Researcher: The target is a blue (type 1) copper domain protein from Halomicrobium.

Target sequence: MLGTGVLGGCLSDSRDRTIAVGPGHRTVFEPEAVTVPSGATITWVLKSDNHNVVPATVPAGSDWEGTPGRPSITYGSGYSYETTFTISGTYDYFCQPHVDAGMTGSVVVE

Starting nanobody: QVQLVESGGGLVQAEGSLRLSCLVSGDVSGIEYLGWYRQAPGKQREFVARIFSFGMKAYADSVRGRFTISKDNSKKTLYLQMGSLQPEDTAVYYCRLKGEDDYWGQGTQVTVSS

Predicted structure:
């Protein structure tokens, strides 16, 4: 298994997704919405300063709290946050400093 | 020290309505959001609704359109107006205050008979 991925293929799980946070200093999550199967890992990578991932709604049974700390704690460019979603449903979230600018996102877990 | 006291629970028939209250006492600074959670027997506690300090409200899909969260700052009270109640809404309902610290109330029982 190790080493076969370097022979011209990507070994990343096609179910896993990376979301850019604030790319080009725009107040967006890119992509804004993703749909993944249960067990997928989502990685948020900050591309600019003063962002976080704060859950607005979560499915029954989820204890997802988003980026570490209180919803007022923010992170800077280069910070990476990931979580694995197992409970099916829709997870709506936002960036608290930029929620008035419409900086929101959604993960649908099937 | 912040304390949360829920009230307004009880027995209600299906399709009925109930209003829960959560009185917030103590020195409350740094509030990020207030919310309602519930736990049915044998299930994990689940998110129901929250209201952020900046005014945004969010609801679990299972209650959207039926429940309304609100607050009255002059009375230091958080409300949950529950309508179109169904037996699956039966649970202990907890008030939560999230800020610098995390506070929970003792819970109030809501029982919806079919």
């Amino acid at each position: 298994m190790l080493g076969t991925g370097v022979l011209g293929g990507c070994l990343s799980d096609s179910r896993d997704r990376t979301i850019a946070v604030g790319p080009g200093h725009r107040t967006v999550f890119e992509p804004e919405a993703v749909t993944v199967p249960s067990g997928a890992t989502i990685t948020w990578v900050l591309k600019s300063d003063n962002h976080n991932v704060v859950p607005a709604t979560v499915p029954a049974g989820s204890d997802w709290e988003g980026t570490p700390g209180r919803p007022s704690i923010t992170y800077g460019s280069g910070y990476s946050y990931e979580t694995t979603f197992t409970i099916s449903g829709t997870y709506d979230y936002f960036c608290q400093p930029h929620v008035d600018a419409g900086m929101t996102g959604s993960v649908v877990v099937e | 020290q912040v304390q949360l006291v829920e009230s307004g629970g009880g027995l209600v028939q299906a399709e009925g309505s109930l209003r829960l209250s959560c009185l917030v006492s103590g020195d409350v600074s740094g509030i990020e959001y207030l919310g309602w959670y519930r736990q049915a027997p044998g299930k994990q506690r689940e998110f129901v609704a929250r209201i952020f300090s900046f005014g945004m409200k969010a609801y679990a899909d299972s209650v959207r359109g039926r429940f309304t969260i609100s607050k009255d700052n002059s009375k230091k009270t958080l409300y949950l107006q529950m309508g179109s109640l169904q037996p699956e809404d039966t649970a202990v309902y907890y008030c939560r205050l999230k800020g610098e610290d995390d506070y929970w109330g003792q819970g109030t029982q809501v029982t919806v008979s079919s």

Modeller: Every structure and binding outcome here is predicted, and none is measured.

Researcher: The first round pairs Tyr59Lys in the binder's CDR2 loop with Glu100Asp in CDR3. What happens?

Modeller: A predicted loss. Tyr59 only grazes target Thr57, as Glu100 does target Arg70, yet the variant has no reliable placement. Neither substitution can be blamed separately.

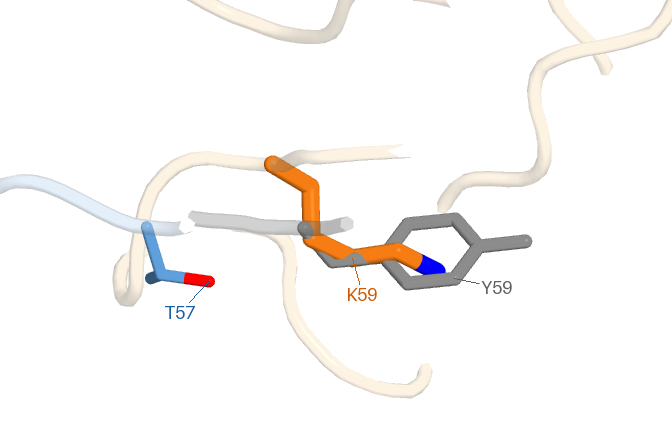
Tyr59Lys near target Thr57, with the old side chain gray, the new one orange and target residues blue. These views use one predicted model apiece and draw its polar contacts as dashes; the description keeps to bonds found in a majority of the models.

Researcher: What about Glu32Leu in CDR1?

Modeller: The modelled interface deteriorates. Glu32 lies against target Arg70, Pro71 and Ser72, hydrogen-bonding to the serine's backbone and side chain. Leucine's side chain cannot make those bonds, which may explain why its pose is uncertain.

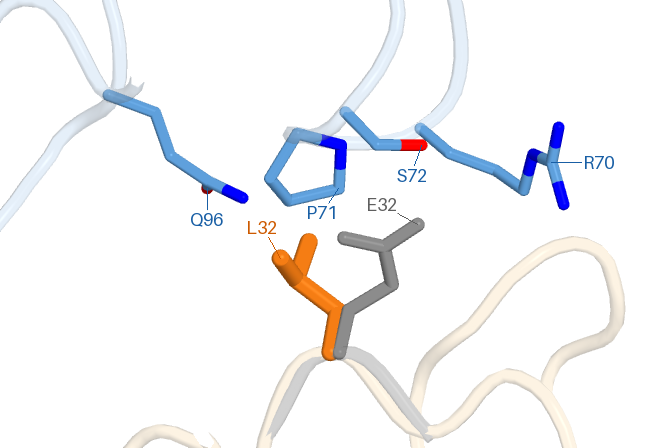
Glu32Leu laid onto the parent pose, with target Arg70, Pro71, Ser72 and Gln96.

Researcher: And Phe54Ile in CDR2?

Modeller: It is less likely to bind, by the model. The binder's ring rests against target Phe94, Gln96 and Val99. Isoleucine gives no dependable pose, suggesting that hydrophobicity alone is insufficient here.

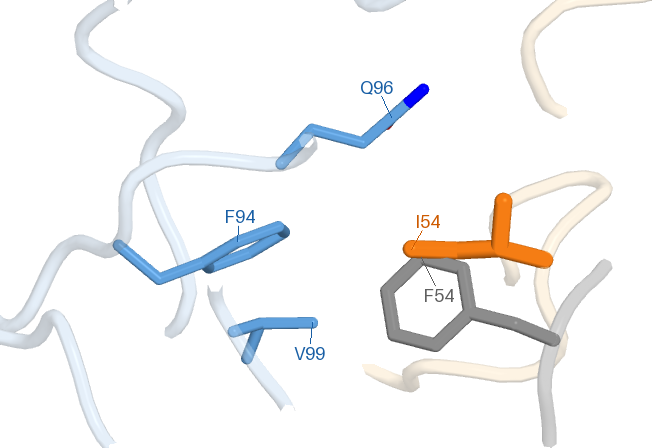
Phe54Ile beside target Phe94, Gln96 and Val99.

Researcher: How does Arg50Asn in CDR2 fare?

Modeller: It brings a predicted loss. Arg50 just brushes target Pro55 and Ala56, and with asparagine the docking becomes uncertain. Arginine's reach or charge may matter.

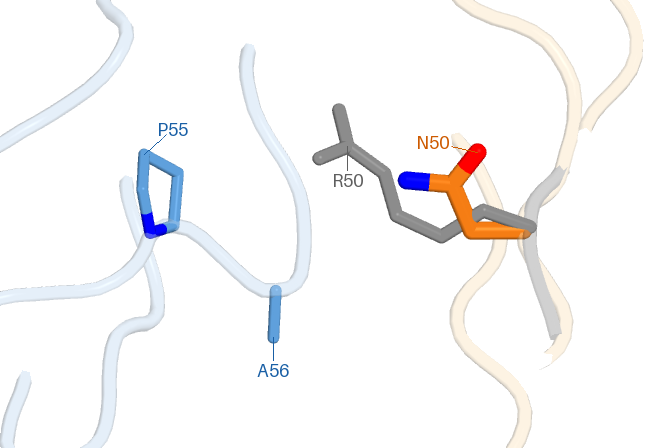
Arg50Asn overlaid on the parent pose, near target Pro55 and Ala56.

Researcher: Suppose CDR1 takes Glu32Asp and Tyr33Lys together.

Modeller: The modelled interface worsens, with no clear pose. Aspartate keeps the charge but may fall short of target Ser72, while lysine removes the ring lying on target Pro71. Either could be responsible.

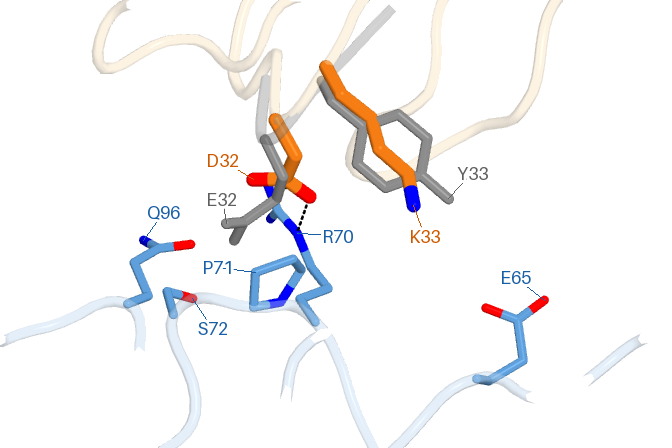
Glu32Asp and Tyr33Lys near target Arg70, Pro71 and Ser72.

Researcher: What does Phe52Trp do in CDR2?

Modeller: Binding becomes less likely, by the model. Phe52 sits against Val54 and Phe94 on the target's strands. The variant cannot be placed reliably, perhaps because tryptophan is too bulky for that patch.

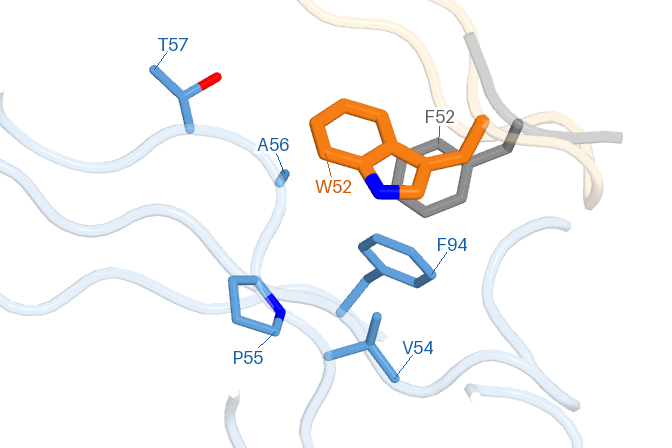
Phe52Trp among target Val54, Pro55, Ala56, Thr57 and Phe94.

Researcher: And Glu100Tyr in CDR3?

Modeller: A predicted gain, so this becomes the parent sequence. Where glutamate hardly reaches target Arg70, tyrosine packs against it. An aromatic face can lie along arginine's flat charged group, plausibly offering more than a marginal contact between opposite charges.

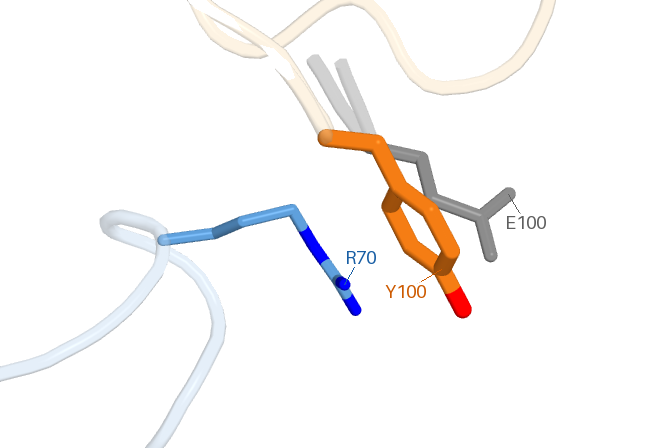
Glu100Tyr beside target Arg70.

Researcher: What follows from Met56Val in CDR2?

Modeller: The modelled interface deteriorates sharply. Met56 leans on target Phe94, and valine leaves no trustworthy pose. In this parent sequence, a short, branched side chain may be unable to preserve that packing.

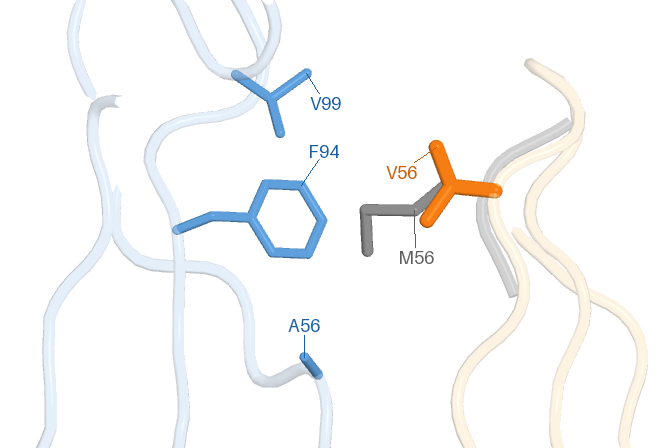
Met56Val laid onto the parent pose, with target Ala56, Phe94 and Val99.

Researcher: How about Tyr33His in CDR1 with Phe52Asp in CDR2?

Modeller: A large predicted loss, and the placement is unresolved. The original rings meet target Pro71, Val54 and Phe94. Putting a charge against hydrophobic residues is probably costly, but this round cannot separate that from the histidine's effect.

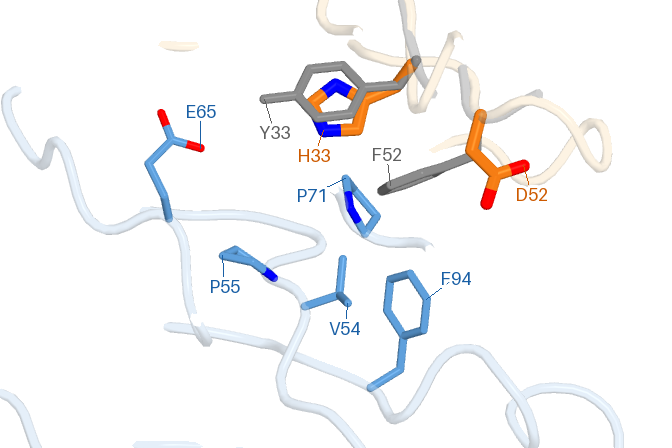
Tyr33His and Phe52Asp overlaid on the parent pose, near target Val54, Pro71 and Phe94.

Researcher: What does Tyr59Phe do in CDR2?

Modeller: The prediction is essentially unchanged, and the parent sequence keeps tyrosine. Both residues only skim target Thr57, so the hydroxyl seems dispensable.

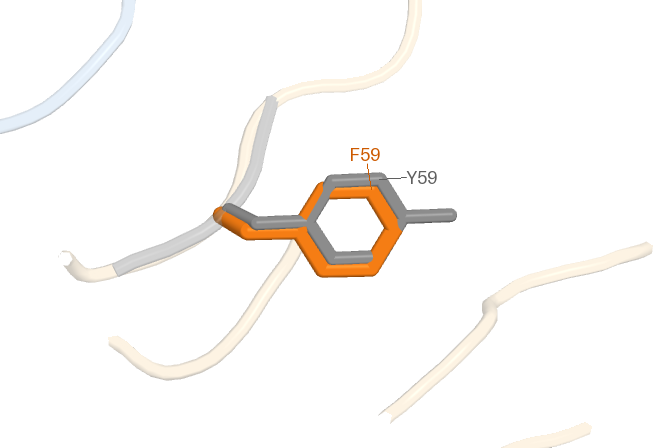
Tyr59Phe, with no target residue close enough to draw.

Researcher: And Phe54Tyr in CDR2?

Modeller: That is much less likely to bind, by the model. No convincing pose remains. The added hydroxyl may be hard to accommodate where phenylalanine meets target Phe94, Gln96 and Val99.

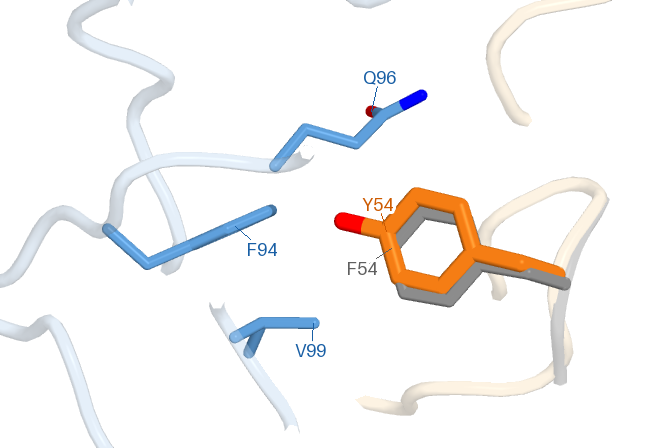
Phe54Tyr laid onto the parent pose, beside target Phe94, Gln96 and Val99.

Researcher: What about Phe54Val at the same position?

Modeller: The modelled interface improves, and valine joins the parent sequence. It keeps target Gln96 and Val99 but gives up Phe94. Binder Phe52 now reaches target Ala56, binder Met56 reaches target Val99, and the backbone of binder Gly30 hydrogen-bonds to target Arg70.

Meanwhile, binder Glu32 loses a hydrogen bond to target Ser72, and binder Tyr33 and Glu46 lose their packing against target Pro71 and Ala60, respectively. A smaller residue may let its neighbours settle differently, though the contacts don't explain why the similar isoleucine loses.

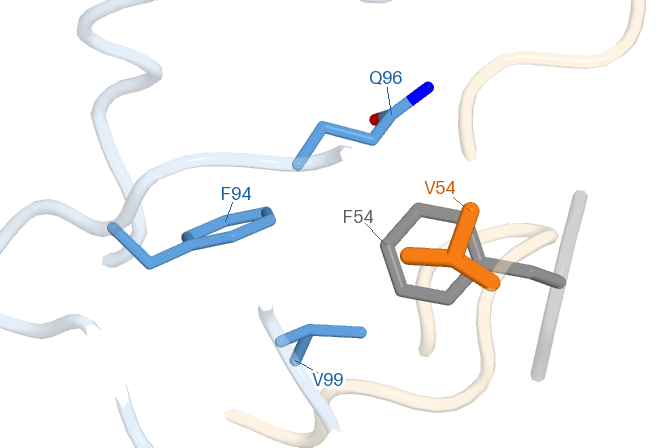
Phe54Val beside target Phe94, Gln96 and Val99.

Researcher: How does Gly30Asn in CDR1 turn out?

Modeller: As a predicted loss. The backbone hydrogen bond to target Arg70 disappears, leaving only a glancing contact. Glycine may allow a loop shape that asparagine adopts less readily.

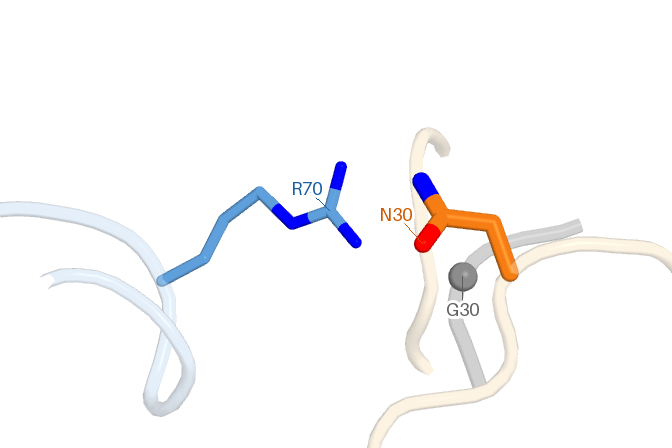
Gly30Asn near target Arg70.

Researcher: And Tyr59Met in CDR2?

Modeller: Binding is far less likely, by the model, and the pose is uncertain. Tyrosine's faint contact with target Thr57 doesn't explain this. Since phenylalanine is tolerated, the ring may support the binder's own structure.

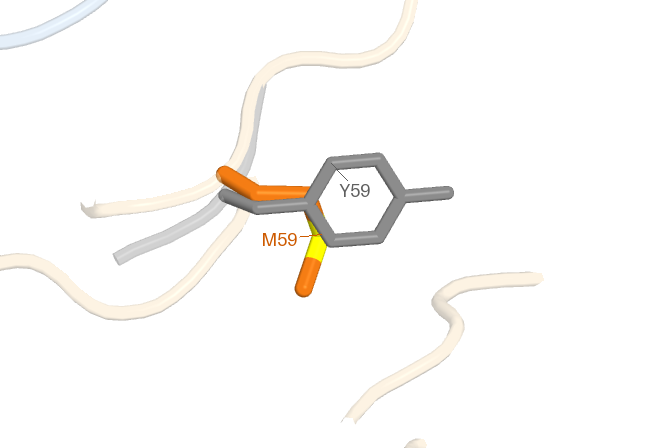
Tyr59Met, with no target residue near enough to show.

Researcher: What happens with Phe52Tyr in CDR2?

Modeller: The modelled interface deteriorates. Tyrosine keeps target Phe94, trades Ala56 for Val54 and Pro71, and hydrogen-bonds to the Pro55 backbone. The pose shifts: binder Glu32 bonds to target Ser72 and binder Phe47 meets target Val58, while binder Gly30 loses its bond to target Arg70. Added contacts need not mean a better fit, and burying the hydroxyl may cost more than it returns.

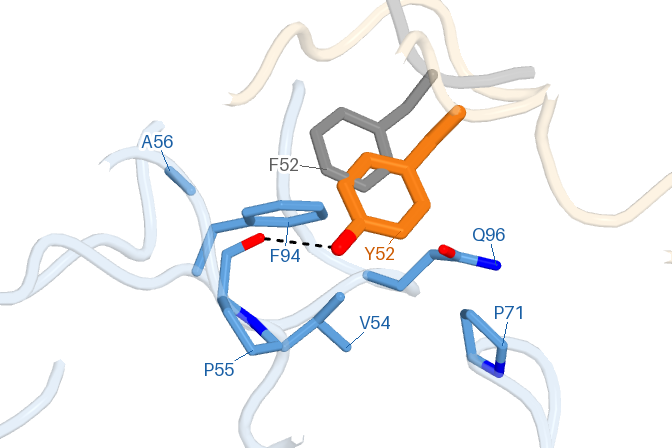
Phe52Tyr among target Val54, Pro55, Ala56, Pro71 and Phe94.

Researcher: What about Met56Val with Lys57Ile, both in CDR2?

Modeller: A large predicted gain, and both are carried forward. Valine contacts target Phe94 and Val99, as methionine does, while neither residue at binder position 57 touches the target consistently. Binder Glu32 regains its hydrogen bonds to target Ser72 and binder Tyr33 returns to target Pro71, although Gly30's bond to target Arg70 goes.

Met56Val alone is a large predicted loss in the earlier parent sequence, which still has Phe54. The difference could come from Ile57, from the binder's Val54, or from both.

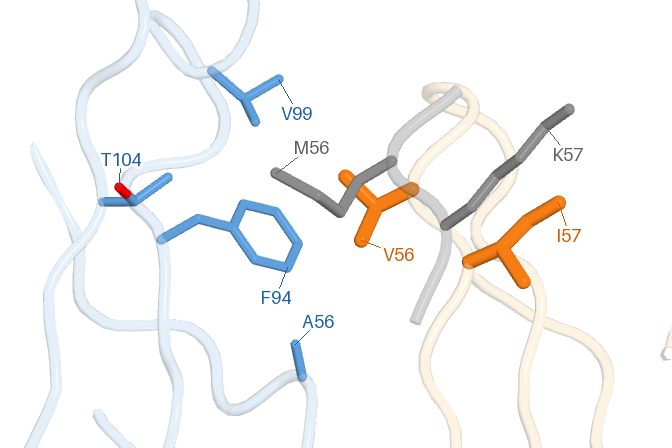
Met56Val and Lys57Ile with target Ala56, Phe94, Val99 and Thr104.

Researcher: Which design comes out best overall?

Modeller: The one carrying Phe54Val, Met56Val, Lys57Ile and Glu100Tyr. Its interface is confidently predicted, and by the model it is much more likely to bind than the starting nanobody.

Its sequence: QVQLVESGGGLVQAEGSLRLSCLVSGDVSGIEYLGWYRQAPGKQREFVARIFSVGVIAYADSVRGRFTISKDNSKKTLYLQMGSLQPEDTAVYYCRLKGYDDYWGQGTQVTVSS

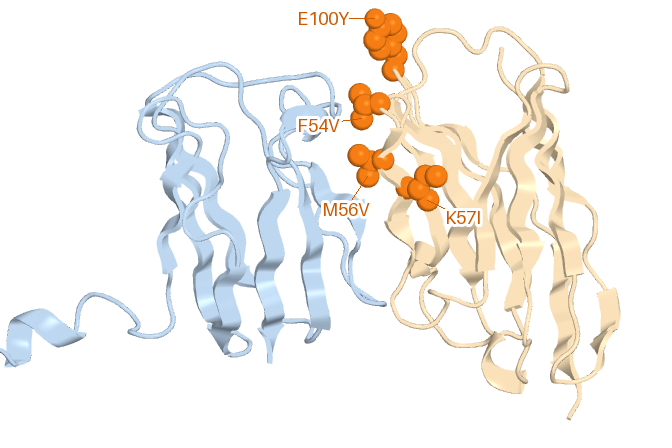
The final complex, with the target pale blue, the binder pale orange and side chains differing from the start as orange spheres.

Researcher: So what does this target want from a binder?

Modeller: The predictions favor hydrophobic CDR2 side chains of the right size. Binder Phe52 covers target Val54, Ala56 and Phe94. Binder Val54 meets target Gln96, and binder Val56 meets target Phe94 and Val99, though Val56 is favored only in the company of binder Val54 and Ile57.

At the target's Arg70 to Ser72 loop, they favor a long acidic side chain and aromatic rings. Binder Glu32 forms a salt bridge with Arg70 and hydrogen bonds with Ser72, while binder Tyr33 and Tyr100 rest on Pro71 and Arg70, respectively.

Along the target's strand, binder Arg50 hydrogen-bonds to the backbone of Pro55 and Ala56. Binder position 59, best kept aromatic, bonds through its backbone to target Thr57, and framework Phe47 covers target Thr57 and Val58.

The predictions disfavor larger or more polar residues at binder position 52, isoleucine or tyrosine at 54, leucine at 32, asparagine at 30 or 50, and losing the ring at 59.